Interviewer: How does a binder cover a site where greasy side chains lie among histidines and charges of both signs? The target is methylmalonyl-CoA epimerase from Chloroflexota, and the design is a 68-residue minibinder.

Target sequence: MSGFQINHIAIVVSDLSNALGFWRDALGLPVGRLEQNDTEQVEIAFLPVGGAEIELISPTSGETGVGRYLAKTGGGLHHLCLEVPDIDAALKSLADAHVELINAAPNTRDDGTRYAFVHPRSTGGVLLELYELPVPKAEA

Starting binder: QMTLAEIREIAKREYYDEALQEMVEALIDIAEKDGRHHHGKSKDDEEEEIEIALDMLIFIMRRHRRRR

A model of the two together, with the target as the first chain:
């Protein structure tokens, strides 16, 4: 009924191999893909779960933002992303409820996904990302 | 630990997008409101909270961006 779905859960880990020891090997989640992102100096394992993904993010350098996040917080939950059917309506409803929005209006990714952030103080400590996925292009 | 002025300068250097700059201002505003409600929160704690959130947002936003 709500039309909400989890898009992804991002978790910062200090060592990707150690994290996969739990997530993949002990718990049994398959790794859908691995990414080495040299620009952001991270490795990311994407573990599909029920149409969503768990993203295990490990810094490859301590001098990046993820490296600093890890040093300051000890790692763990970085952010949660929810898909919403209508991000403008969601943001209005949240603003009307006096939720602390980092965005007053959504931004747009290159792929057409619209997104915004809700401050952790309003969510119980979690940086919340909202996505409105683009309407699928007409299938050719 | 960075001051607010330094935080604003880093946002400008790391990202020319007006969206990130607006988000940084929102982070500062929220932290300042919370500090006034939570009497014992220090200025250093407030700035650290902003720095952590900024690092998180920069990481997410850079992954969203495409080259023009």

Designer: It has to bury the nonpolar surface while giving polar groups partners, here through its second and third helices. Every structure and binding change we discuss is computed, with no measurement to confirm it. Each round is compared with the reference, the best design so far.

Interviewer: What does I30V+L57W+R62K do to the starting binder?

Designer: It ranks far worse, with no reliable placement on the target. Binder L57 originally nestles against target I102, F117 and L127, where tryptophan may be too bulky. But the other mutations shorten I30 and alter R62, the salt-bridge partner of target E40, so the blame is unresolved.

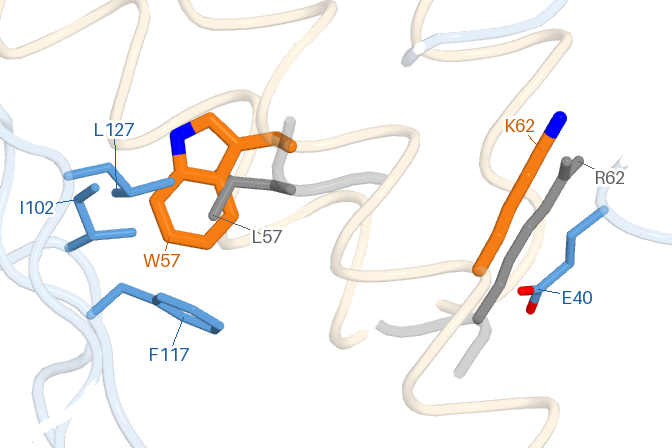
L57W and R62K by target E40, I102, F117 and L127, with old side chains gray, new ones orange and target residues blue. In every panel, a dashed line is a polar contact in that particular model; the text goes by what most predictions agree on, which may be fewer bonds.

Interviewer: And L57F alone?

Designer: The modelled interaction gets much weaker, and no convincing complex forms. Phenylalanine is still hydrophobic, so this helix 3 position probably depends on leucine's size and shape.

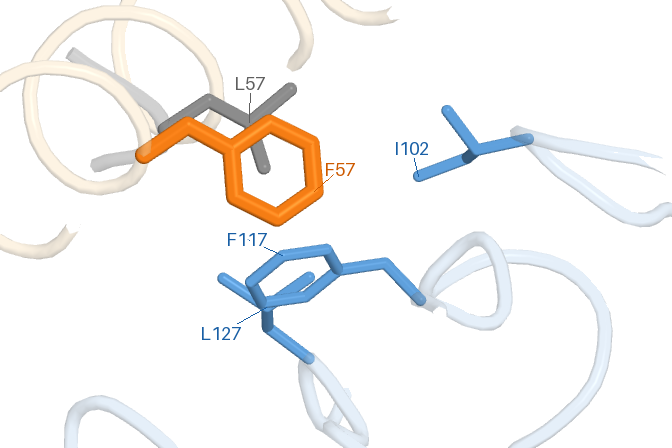
L57F beside target I102, F117 and L127.

Interviewer: What about D34E?

Designer: Predicted binding is essentially unchanged, and the mutation is not kept. From helix 2, either acid forms a salt bridge with target R121, so the extra reach seems to add nothing.

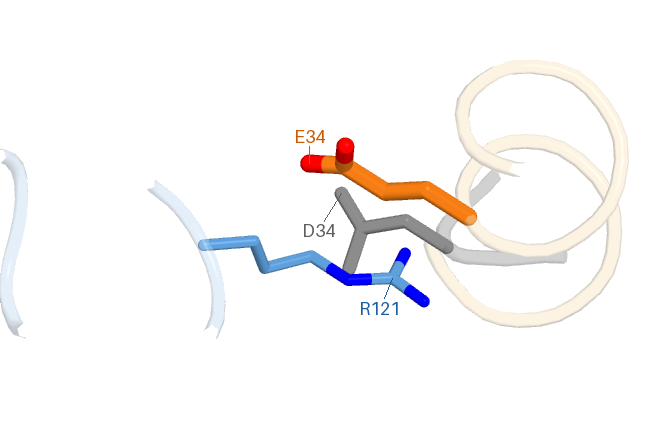
D34E beside target R121.

Interviewer: How does L27S+I30K+F59V fare?

Designer: It is predicted to impair binding severely, leaving the binder's position uncertain. In the reference, binder L27 covers target I102, I30 meets target E100 and H119, and F59 lies against target E40, V42, I57 and V66. Shrinking two hydrophobic side chains and charging another plausibly loosens both helices.

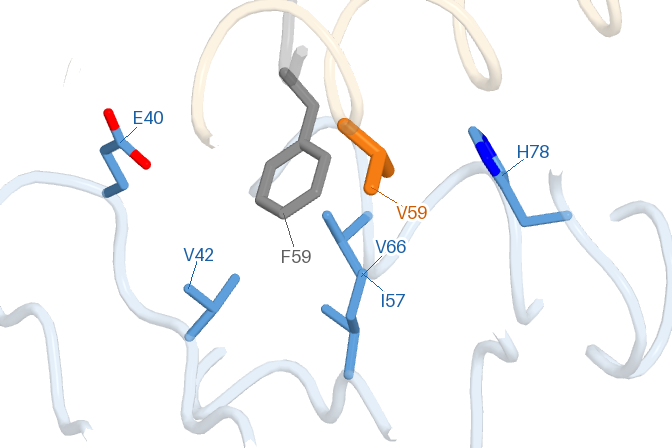
F59V among target E40, V42, I57, V66 and H78.

Interviewer: And I30Y+F59I+M61I?

Designer: This ranks far worse, with no dependable complex to inspect. Binder M61 normally leans on target Y115. Isoleucine branches close to the backbone and may fit poorly in place of a ring or a flexible methionine, though no mutation is isolated here.

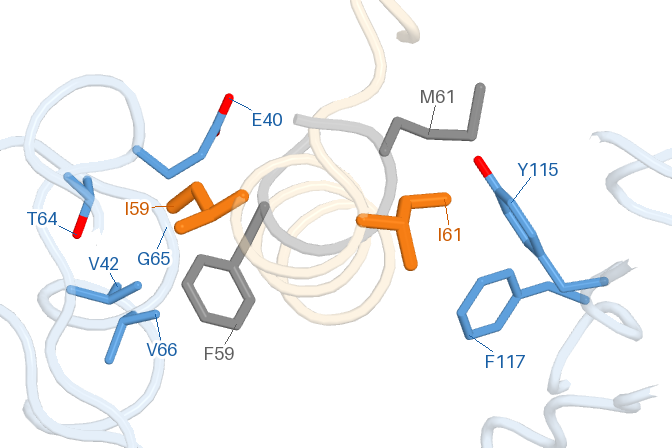
F59I and M61I near target E40, V42, V66, Y115 and F117.

Interviewer: What happens with I30S+E49Y+D55S?

Designer: Predicted binding falls sharply, and no clear arrangement emerges. Binder E49 pairs with target R121 in the reference, and D55 with target R68 and K72. Removing those acids while trimming I30 may cost too much together.

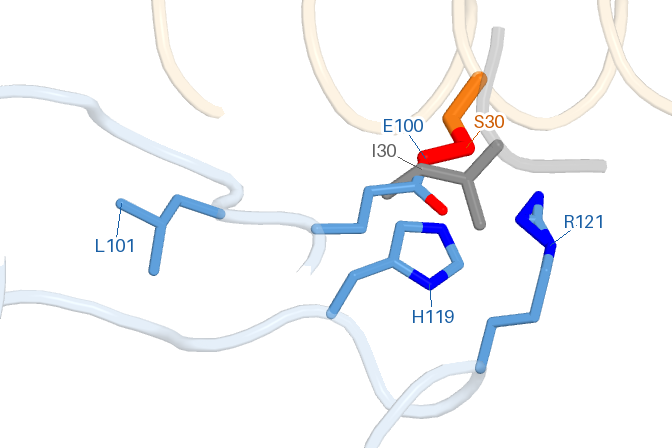
I30S near target E100, L101, H119 and R121.

Interviewer: And with I30S+E51W+L57F?

Designer: The design ranks far worse and cannot be placed reliably. It gives up binder E51's salt bridge to target K72, but L57F is damaging by itself, so we learn little about the other mutations.

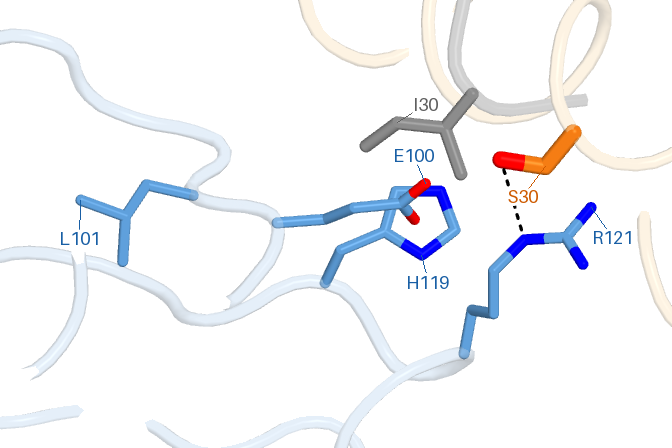
I30S with target E100, L101, H119 and R121.

Interviewer: What does E49A do?

Designer: It is predicted to impair binding, and the binding geometry becomes uncertain. Alanine cannot pair with target R121, which suggests that this helix 3 acid helps anchor the binder.

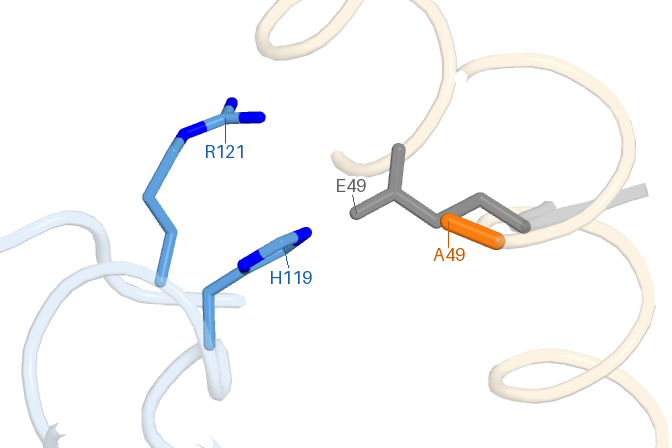
E49A near target H119 and R121.

Interviewer: How about E49I+R62Y+H64D?

Designer: The modelled interaction gets far weaker, without a trustworthy structure. The charges that E49 and R62 offer target R121 and E40 disappear. Binder H64 also hydrogen-bonds to target E129 and Y131 in the reference, and an aspartate there could repel E129.

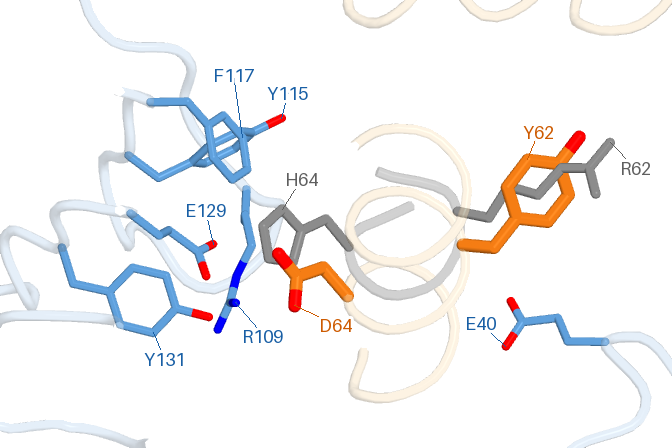
H64D and R62Y near target E40, R109, Y115, E129 and Y131.

Interviewer: And I60T?

Designer: It ranks far worse, with no settled placement. Binder I60 sits against target H78, H79 and F117. Threonine keeps the branching but is smaller and polar, so this spot appears to need nonpolar bulk.

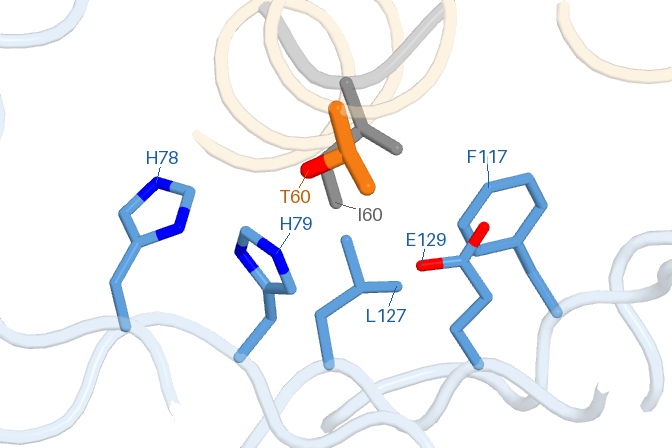
I60T among target H78, H79, F117, L127 and E129.

Interviewer: What comes of I30H+E49Y+F59Y?

Designer: Binding is predicted to weaken, and the complex is poorly defined. Losing the acid facing target R121 could be enough, as E49A suggests. The effects of the new rings at binder positions 30 and 59 cannot be separated from that.

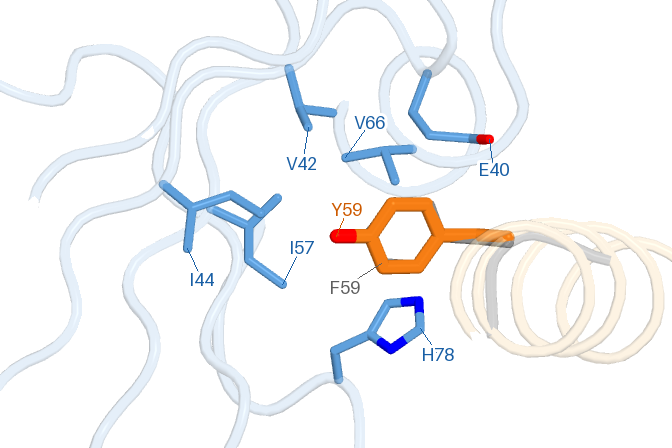
F59Y among target E40, V42, I44, I57, V66 and H78.

Interviewer: What about R65Q?

Designer: It ranks about level, so the starting design remains the reference. Both side chains only graze target D110, and the charge seems dispensable.

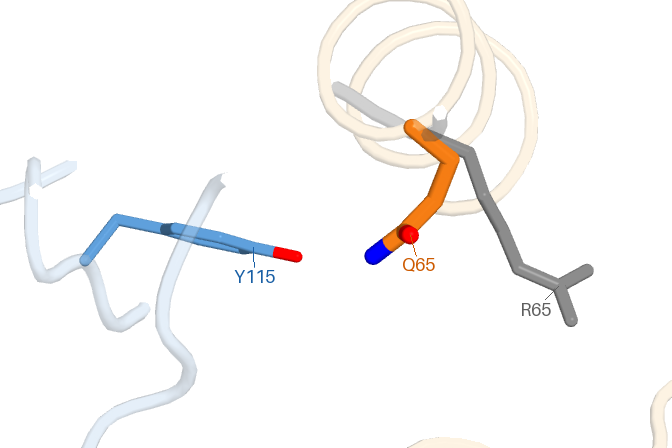
R65Q with target Y115.

Interviewer: And D17P?

Designer: This is predicted to improve binding and becomes the reference. The contacts don't explain it: neither residue steadily touches the target, and binder L57 even loses contact with target I102. Proline might steady the beginning of helix 2, but that is conjecture.

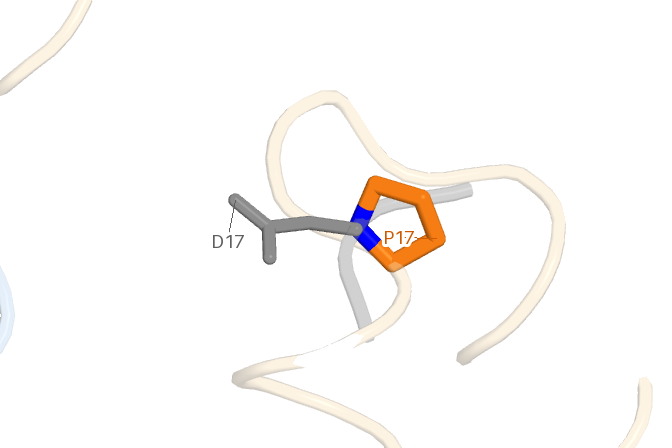
D17P, with no target residue close enough to draw.

Interviewer: On that background, what does D34Y+A53L+R66Q do?

Designer: The modelled interaction gets stronger, and all three mutations carry forward. Binder L53 reaches target H119 and P120, where alanine makes no lasting contact. Q66 hydrogen-bonds to target N37, which arginine only brushes, and Y34 stays against target R121. Elsewhere, binder L57 regains target I102, and binder R68 pairs with target D110. Filling a gap and adding a hydrogen bond could both help, but the credit belongs to the set.

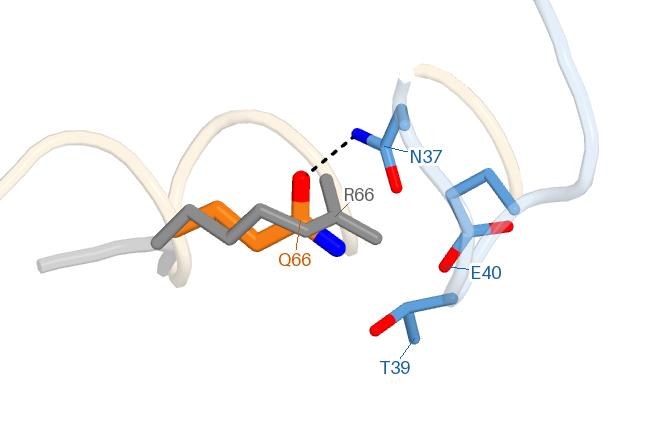
R66Q near target N37, T39 and E40.

Interviewer: How does M23Q compare?

Designer: It ranks worse. On helix 2, methionine touches target I102 and F117, whereas glutamine keeps only I102. Binder R63 gains a salt bridge to target E35, while binder R68 loses its own. A polar amide probably suits this greasy patch less well.

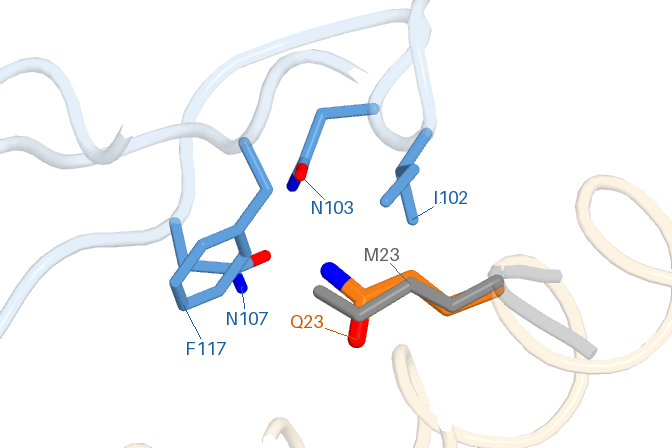
M23Q near target I102, N103, N107 and F117.

Interviewer: And A19H?

Designer: Predicted binding holds steady, and the reference stays. Histidine, like alanine, merely skims target N107, so its size seems to buy nothing. Binder R68's bridge to target D110 goes again, without evident cost.

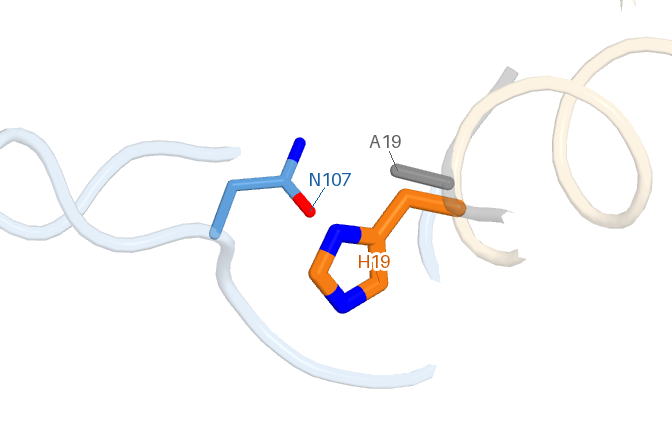
A19H beside target N107.

Interviewer: What about D55S on its own?

Designer: It ranks about the same and is not adopted. Serine gives up contact with target G65 and the salt bridge to target R68. Meanwhile binder R63 pairs with target E35, and binder R67 hydrogen-bonds to target Y131. Either these compensate or the aspartate contributes little.

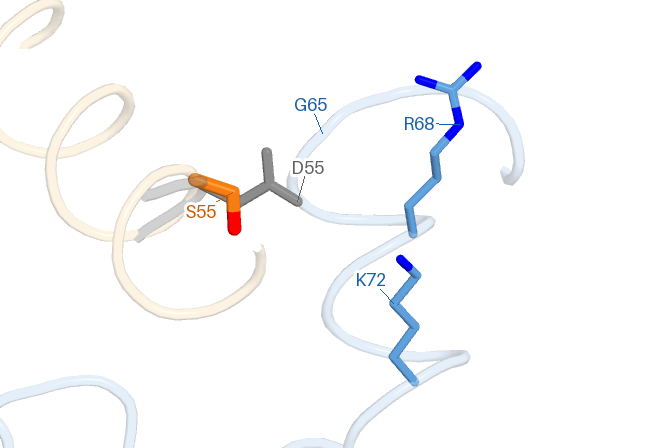
D55S near target G65, R68 and K72.

Interviewer: And L53N+M56S+R68K?

Designer: This is predicted to impair binding greatly, with no credible complex. Binder M56 normally lies against target Y69, H78 and L127, and L53 against target H119 and P120. Making both polar probably matters more than the charge-preserving swap at the binder's tail, though this round cannot separate them.

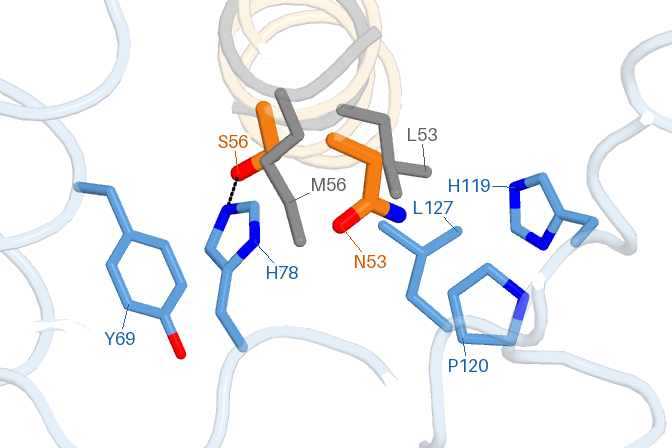
M56S and L53N near target Y69, H78, H119, P120 and L127.

Interviewer: How does I52F+F59Y+M61Q fare?

Designer: The modelled interaction is about as strong as before, so the reference stands. Binder F52 keeps isoleucine's contacts with target Y69, K72 and T73, Y59 keeps phenylalanine's neighbours, and Q61 trades packing for a hydrogen bond to target Y115. Binder M23 gains target N103, E51 loses its bridge to target K72, and R63 leaves target I44 and E55 for E35. Gains and losses may cancel.

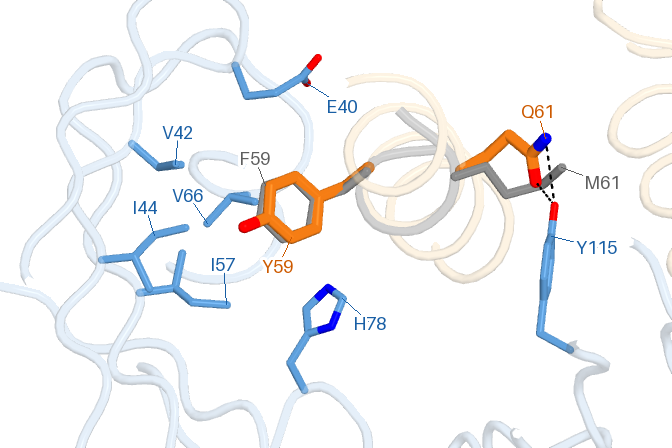
F59Y and M61Q near target E40, V42, I57, V66 and Y115.

Interviewer: Which design is best overall?

Designer: The one carrying D17P+D34Y+A53L+R66Q. It ranks far better than the start, with moderate confidence in its predicted interface.

Final binder: QMTLAEIREIAKREYYPEALQEMVEALIDIAEKYGRHHHGKSKDDEEEEIEILLDMLIFIMRRHRQRR

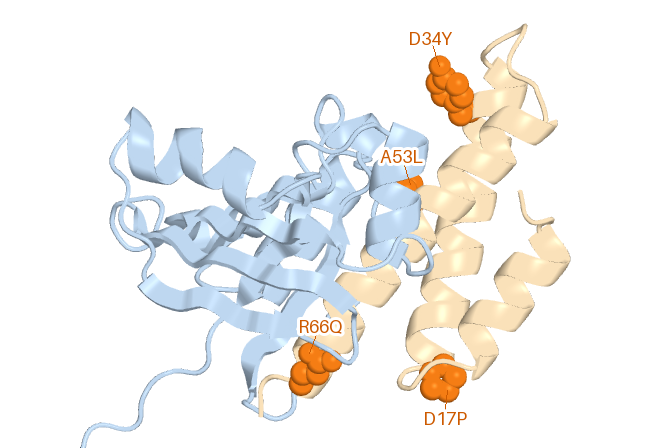
The final complex, with the target pale blue, the binder pale orange and the mutated side chains as orange spheres.

Interviewer: So what does this target want from a binder?

Designer: The predictions favor a closely fitted nonpolar face. Single mutations give the clearest support to binder L57, I60 and M23, all around target F117. Binder L53, M56 and an aromatic ring at 59 extend that face, with L27 and I30 alongside, though their evidence comes from combined mutations.

Around it, the predictions favor an acid at binder position 49 for target R121. Less certainly, they favor R62 for target E40, H64 for target E129 and Q66 for target N37. Proline at binder position 17 helps without steady contact, while positions 19, 34, 55 and 65 tolerate the substitutions made singly.

The changes to avoid, by these predictions, are an aromatic ring at binder position 57, a polar side chain at 23 or 60, loss of the acid at 49, and stripping several hydrophobic side chains at once.